Engineer: The target is ribonuclease P protein component 4 from Thermoplasma: MLITKKDVEYTARKRIEKLYDFAIRTGDRRYIIEMEHIAQRMDITLPANIKRGYCKKCKTPYRNQVVRIKKNLVTVKCPVCDDIRRFQISR

The starting nanobody, numbered sequentially like the target, is: AVQLQASGGGFVQPGGSLRLSCAASGFFDSDSAMGWFRQAPGKEREFVSSIDDDGSPTFYADSVKGRFTISRDNSKNTVYLQMNSLRAEDTATYYCAKGYQTIDLLTSSYWGQGTQVTVSS

Analyst: Every structure and every gain or loss in binding here is computed rather than measured.

Engineer: What happens on changing the binder's isoleucine 103 to alanine, in CDR3?

Analyst: Predicted binding is weaker. Ile103 rests against the target's Arg52, Tyr62, Val67 and Val76, while the mutant has no reliable pose. A lone methyl group probably fills too little of this largely hydrophobic patch.

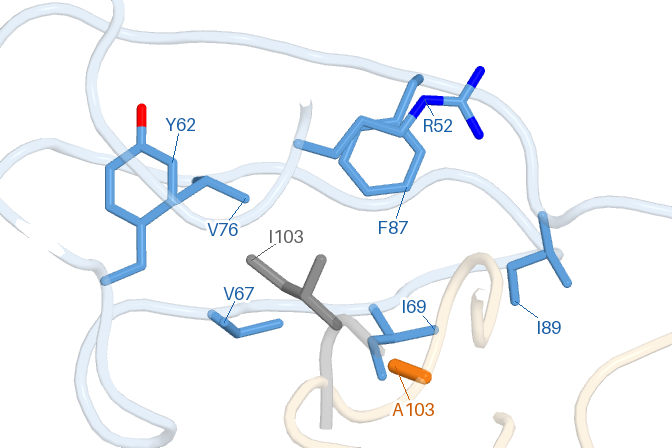
Isoleucine 103 to alanine, overlaid on the template's pose, with the old side chain gray, the new one orange and target residues including Tyr62, Val67 and Val76 blue. In every panel, a dashed line is a polar contact in that particular model; some don't hold up in repeat predictions, and the text doesn't count them.

Engineer: And next door, threonine 102 to proline?

Analyst: It ranks worse. Thr102 touches the target's Asn64 and hydrogen-bonds to it through backbone and side chain. The mutant cannot be placed confidently. Proline lacks a backbone NH and restricts the loop's shape, either of which could interfere.

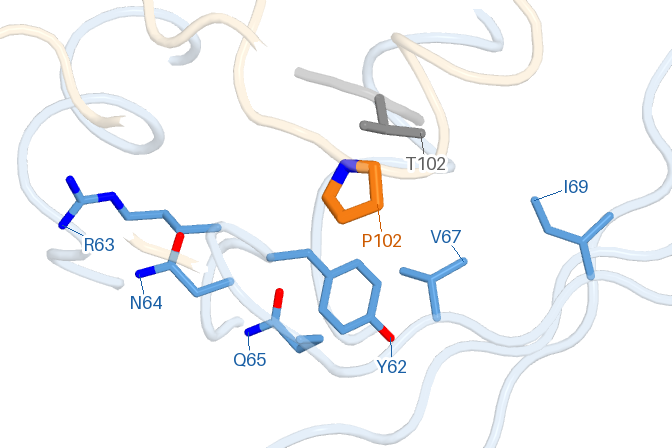
Threonine 102 to proline, with target Tyr62, Asn64 and Val67.

Engineer: What about threonine 107 to serine, further along CDR3?

Analyst: That weakens predicted binding. Thr107 lies against the target's helical residues Asn49 and Arg52. Serine keeps the hydroxyl, so the missing methyl may matter for packing or loop shape, though the mutant's pose is uncertain.

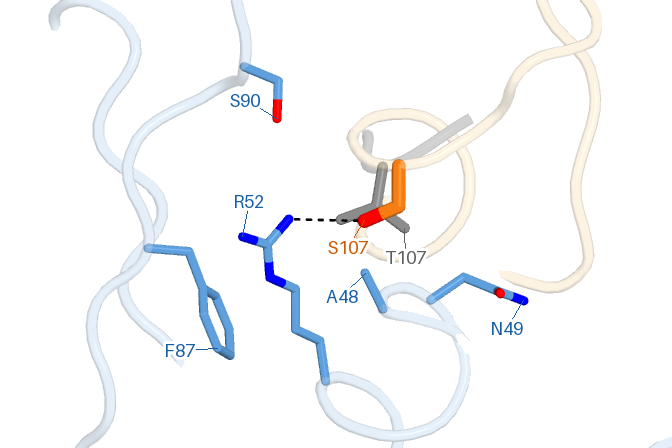
Threonine 107 to serine, with target Asn49, Arg52 and Ser90.

Engineer: In CDR1, how does serine 32 to glycine fare?

Analyst: It ranks better and becomes the template, the design that subsequent mutants build on and are compared with. Neither residue touches the target steadily, but the binder's Asp29 gains a salt bridge to target Lys18. Glycine's backbone freedom may let CDR1 settle more favorably.

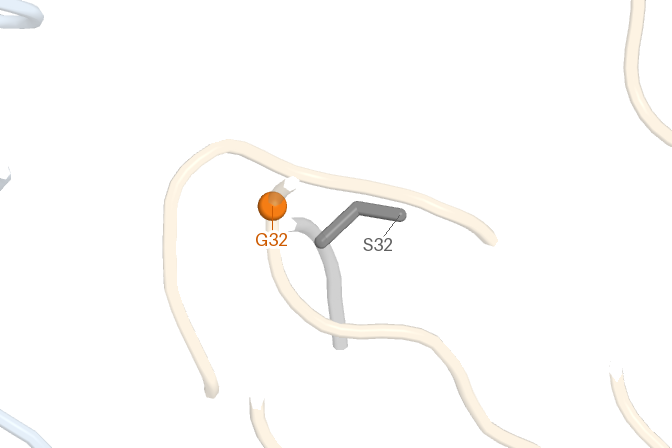
Serine 32 to glycine, with no target residue near enough to draw.

Engineer: Back in CDR3, what does glutamine 101 to tryptophan do?

Analyst: Predicted binding is much weaker. In this template, Gln101 hydrogen-bonds to the target's Tyr20 and Gly53 backbone and leans on its Ile24. No dependable pose emerges with tryptophan, whose rigid ring probably cannot reproduce the bonds of a slender amide.

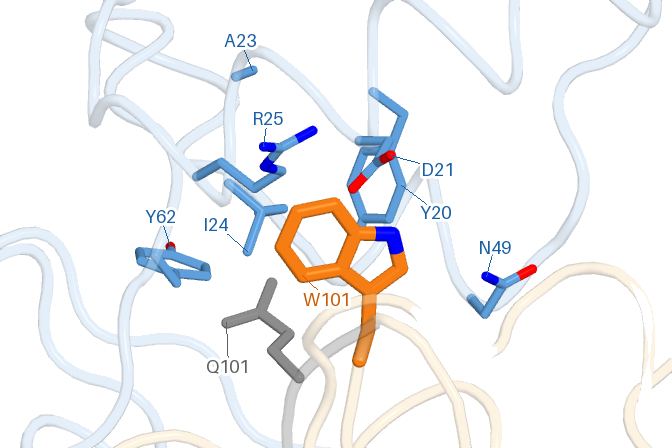
Glutamine 101 to tryptophan, overlaid on the template's pose, with target Tyr20, Ile24 and Tyr62.

Engineer: And glutamine 101 to glycine?

Analyst: This ranks far worse too, and its placement is unresolved. Glycine removes the side chain that reaches target Tyr20, Ile24 and Gly53. Excess bulk cannot explain both mutants, which suggests that glutamine's own interactions matter.

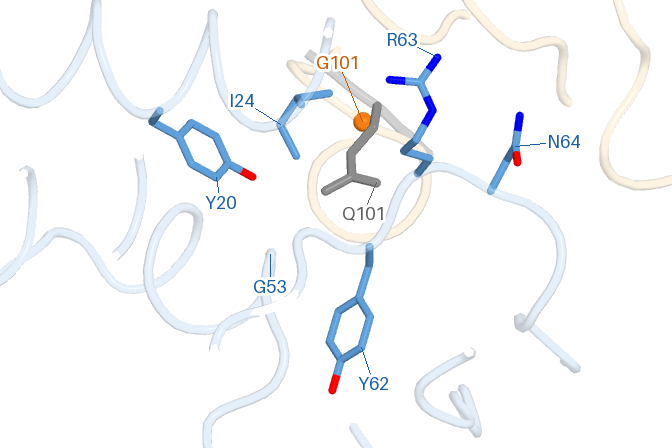
Glutamine 101 to glycine, with target Tyr20, Ile24 and Gly53.

Engineer: Suppose glutamine 101 to tyrosine comes with isoleucine 103 to glycine?

Analyst: The pair ranks far worse, with no trustworthy pose. It removes both the binder's hydrogen-bonding amide at 101 and the hydrophobic side chain facing target Tyr62, Val67 and Val76. Either loss could hurt, and this mutant cannot separate them.

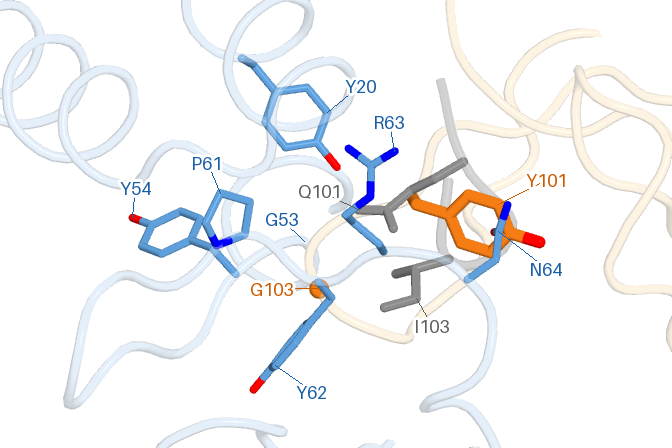
Glutamine 101 to tyrosine and isoleucine 103 to glycine, overlaid on the template's pose, with target Tyr20, Gly53 and Tyr62.

Engineer: How about threonine 102 to leucine?

Analyst: Predicted binding is stronger, and Leu102 joins Gly32 in the template. Thr102 has no steady contact in the Gly32 background, whereas leucine packs against the target's Asn64 and Val67 and hydrogen-bonds to Asn64 through its own backbone. A longer nonpolar side chain with an ordinary backbone seems to suit this spot.

Elsewhere, the binder's Thr107 gains a hydrogen bond to target Arg52, and its Ser108 backbone gains one to target Ser90. In exchange, binder Gln101 lets go of target Gly53, and binder Asp104 loses its bond and packing with target Tyr20.

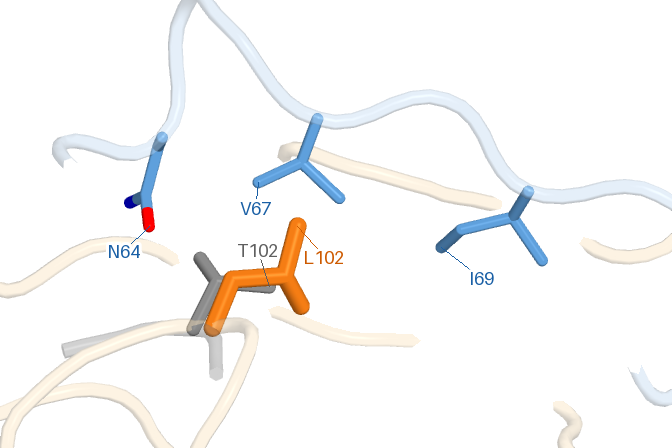
Threonine 102 to leucine, with target Asn64, Val67 and Ile69.

Engineer: What comes of serine 30 to threonine in CDR1, plus tyrosine 100 to glycine in CDR3?

Analyst: Much weaker predicted binding. The binder's Ser30 hydrogen-bonds to target Asp21 and touches Arg25, while its Tyr100 covers Tyr20 and Asp21 on the same target helix. The mutant has no reliable pose. Losing the aromatic ring is a plausible cause, but neither mutation is isolated.

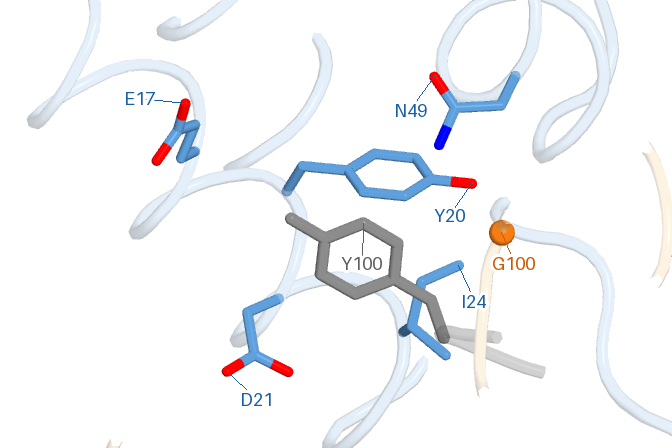
Tyrosine 100 to glycine, overlaid on the template's pose, with target Tyr20 and Asp21.

Engineer: And serine 108 to valine, in CDR3?

Analyst: It ranks far worse and cannot be positioned with confidence. Ser108 bonds to target Ser90 through its backbone, which valine could in principle do too. The branched, nonpolar side chain may disturb the local loop shape.

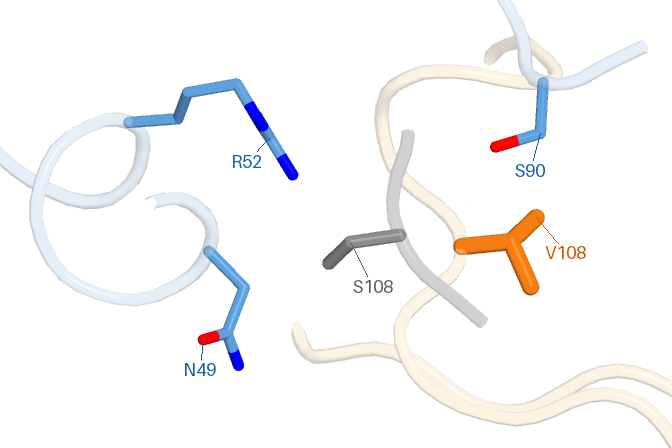
Serine 108 to valine, overlaid on the template's pose, with target Asn49, Arg52 and Ser90.

Engineer: What does isoleucine 103 to proline give?

Analyst: Far weaker predicted binding. Ile103 now nestles against the target's Tyr62, Val76 and Phe87. The mutant's pose is uncertain, but proline's short ring probably reaches that patch poorly while also constraining the backbone.

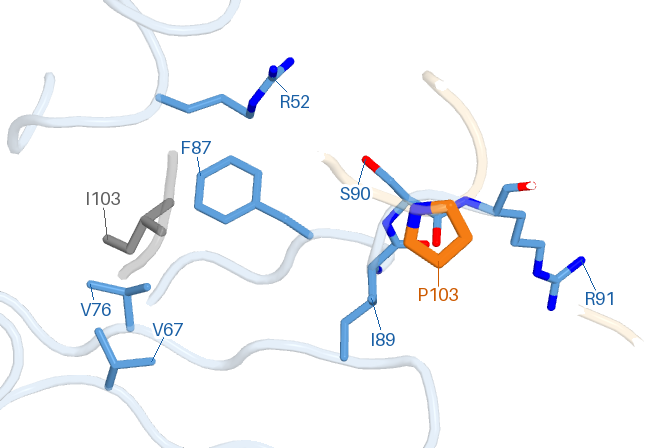
Isoleucine 103 to proline, overlaid on the template's pose, with target Val67, Val76 and Phe87.

Engineer: How does aspartate 29 to leucine, in CDR1, do alongside serine 108 to valine?

Analyst: It ranks far worse, without a credible pose. Leucine cannot keep Asp29's salt bridge to target Lys18, and valine again replaces the serine bonded to target Ser90. Since Val108 alone is very costly, Leu29's share is unclear.

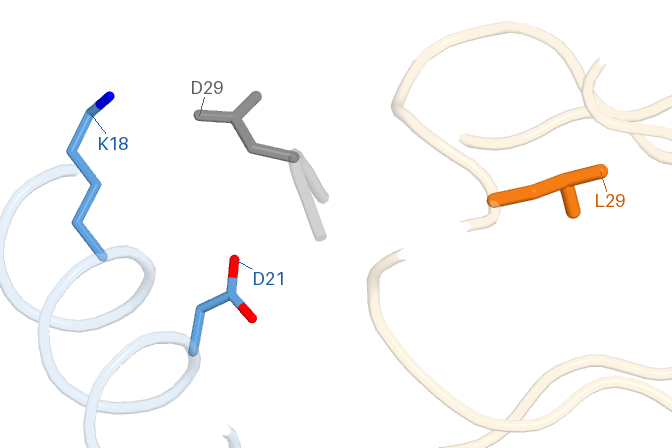
Aspartate 29 to leucine, overlaid on the template's pose, with target Lys18 and Asp21.

Engineer: And aspartate 29 to glutamate alongside isoleucine 103 to leucine?

Analyst: This ranks better, and both mutations enter the template. Glu29 only grazes target Lys18, where aspartate forms a salt bridge, and Leu103 keeps isoleucine's packing against target Tyr62, Val76 and Phe87. Binder Gln101 gains a hydrogen bond to the target's Tyr62 backbone, while binder Ser30 loses contact with target Arg25. Leucine's different branching might seat the loop better, but neither mutation can be credited alone.

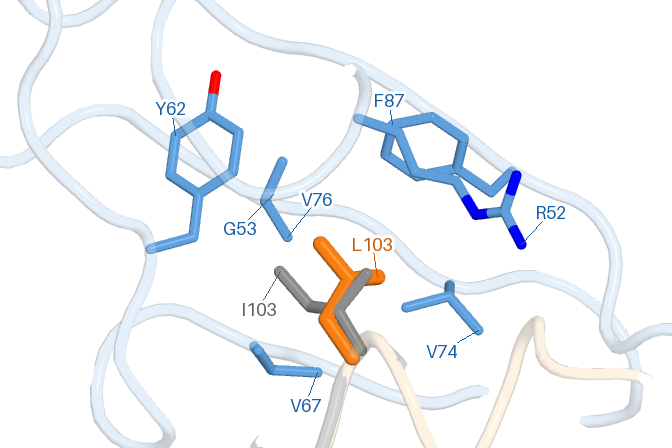
Isoleucine 103 to leucine, with target Tyr62, Val76 and Phe87.

Engineer: What about phenylalanine 59 to tryptophan, in CDR2, with tyrosine 100 to asparagine?

Analyst: Predicted binding is much weaker. Trp59 retains phenylalanine's contact with target Ile69, while Asn100 keeps target Tyr20 but gives up Asp21. Hydrogen bonds from binder Asp104 to target Asn49 and from the binder's Thr107 backbone to target Ser90 disappear, although binder Trp111 now meets target Arg91. Reduced coverage of the helix may contribute, but Trp59 could share the blame.

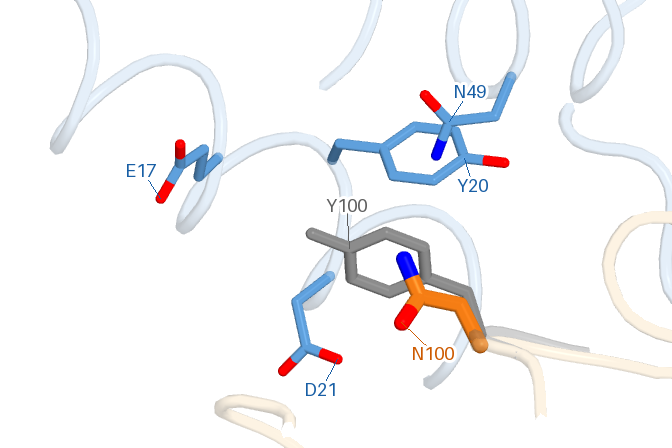
Tyrosine 100 to asparagine, with target Tyr20, Asp21 and Asn49.

Engineer: How does glutamine 101 to tyrosine fare by itself?

Analyst: It ranks far worse, with no dependable placement. Gln101 here bonds to the target's Tyr20 and Tyr62 backbone while touching its Ile24. Tyrosine can hydrogen-bond too, but together with tryptophan and glycine, it suggests that the site needs glutamine's particular reach and geometry.

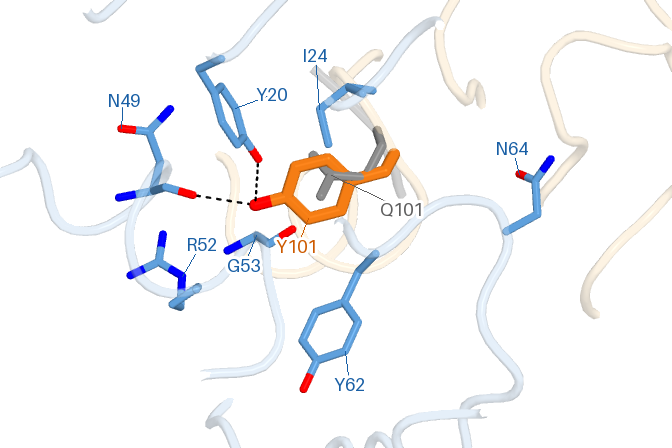
Glutamine 101 to tyrosine, with target Tyr20, Ile24 and Tyr62.

Engineer: And the binder's aspartate 52 to serine, in CDR2?

Analyst: Binding is predicted to be weaker. Both residues hydrogen-bond to target Asn64, and the binder's framework Glu44 even gains a salt bridge to target Arg91. A carboxylate may be the better partner for that asparagine, but the contacts alone do not explain the drop.

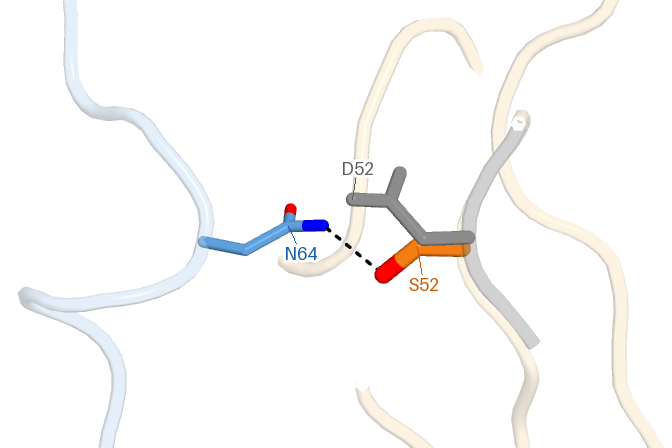
Aspartate 52 to serine, with target Asn64.

Engineer: What happens with serine 108 to lysine?

Analyst: It ranks worse. The backbone hydrogen bond to target Ser90 survives and lysine adds no contact, so the cause is not evident. Taken with valine, it hints that this position prefers a small side chain.

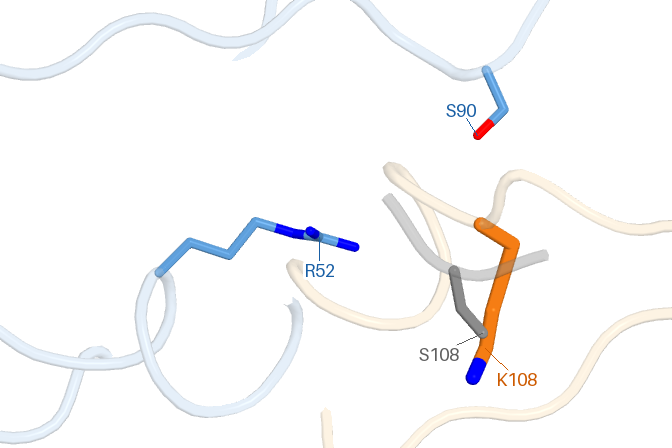
Serine 108 to lysine, with target Arg52 and Ser90.

Engineer: And its neighbor, threonine 107 to glutamine?

Analyst: Predicted binding is far weaker. Glutamine still touches and hydrogen-bonds to target Arg52, but threonine's backbone bonds to target Arg52 and Ser90 are gone. The binder's Leu106 and Ser108 also lose their backbone bonds to Ser90, and a new bond from its Arg45 to the target's Arg91 backbone does not compensate. Given the serine result, threonine's compact, branched shape may hold this stretch in register.

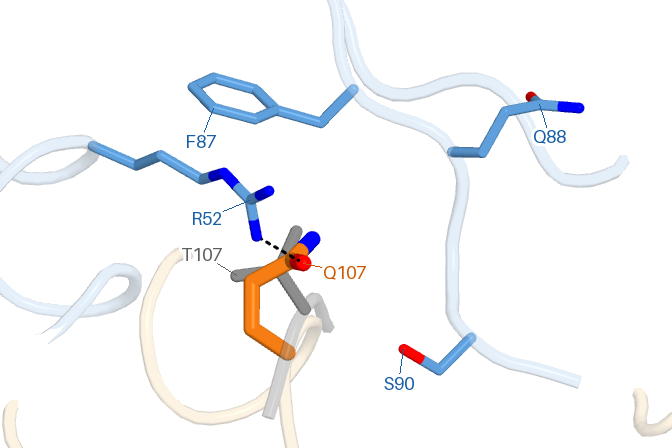
Threonine 107 to glutamine, with target Arg52, Phe87 and Ser90.

Engineer: What does tyrosine 100 to arginine do?

Analyst: The mutant ranks worse. Arginine stays against the target's Tyr20 and forms salt bridges with its Glu17 and Asp21. However, tyrosine's packing on Asp21 goes, as do hydrogen bonds from binder Ser30 to target Asp21 and from binder Gln101 to the target's Tyr62 backbone. Charge pairing apparently does not repay those losses.

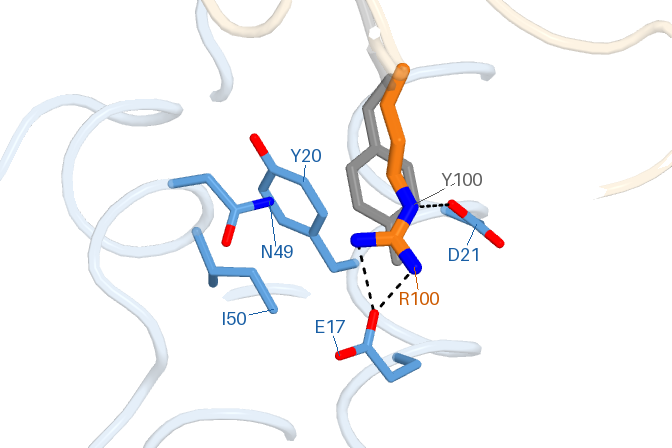
Tyrosine 100 to arginine, with target Glu17, Tyr20 and Asp21.

Engineer: Which design ranks best overall?

Analyst: The one combining aspartate 29 to glutamate, serine 32 to glycine, threonine 102 to leucine and isoleucine 103 to leucine. It ranks far better than the start, and its interface is predicted with confidence.

Its sequence is: AVQLQASGGGFVQPGGSLRLSCAASGFFESDGAMGWFRQAPGKEREFVSSIDDDGSPTFYADSVKGRFTISRDNSKNTVYLQMNSLRAEDTATYYCAKGYQLLDLLTSSYWGQGTQVTVSS

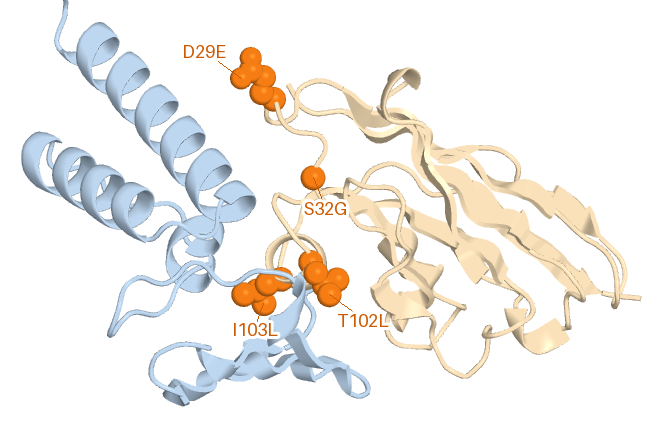
The whole final complex, with the target pale blue, the binder pale orange and the side chains that differ from the start as orange spheres.

Engineer: So what does this target want from a binder?

Analyst: The predictions favor an interface carried by CDR3. Against the target helix bearing Tyr20, Asp21 and Ile24, they prefer an aromatic tyrosine at binder position 100 and glutamine's amide at 101. They favor leucine at 102, against target Asn64 and Val67, and a sizeable aliphatic side chain at 103, against target Tyr62, Val76 and Phe87. Threonine at 107 and a small serine at 108 go with intact backbone bonding to target Ser90. Outside CDR3, binder Gly32 and Asp52 are preferred over serine.

The final model also has binder Asp104 bonding to target Asn49, and the binder's Leu106, Phe37, Phe47 and Phe59 covering the target's hydrophobic surface around Ile69 and Ile89, though no mutant isolates their contributions.

The predictions disfavor aromatic rings or glycine at 101, proline at 102 or 103, shrinking 103, shortening or lengthening 107, and enlarging 108. They also argue against gaining salt bridges at the expense of existing packing and hydrogen bonds.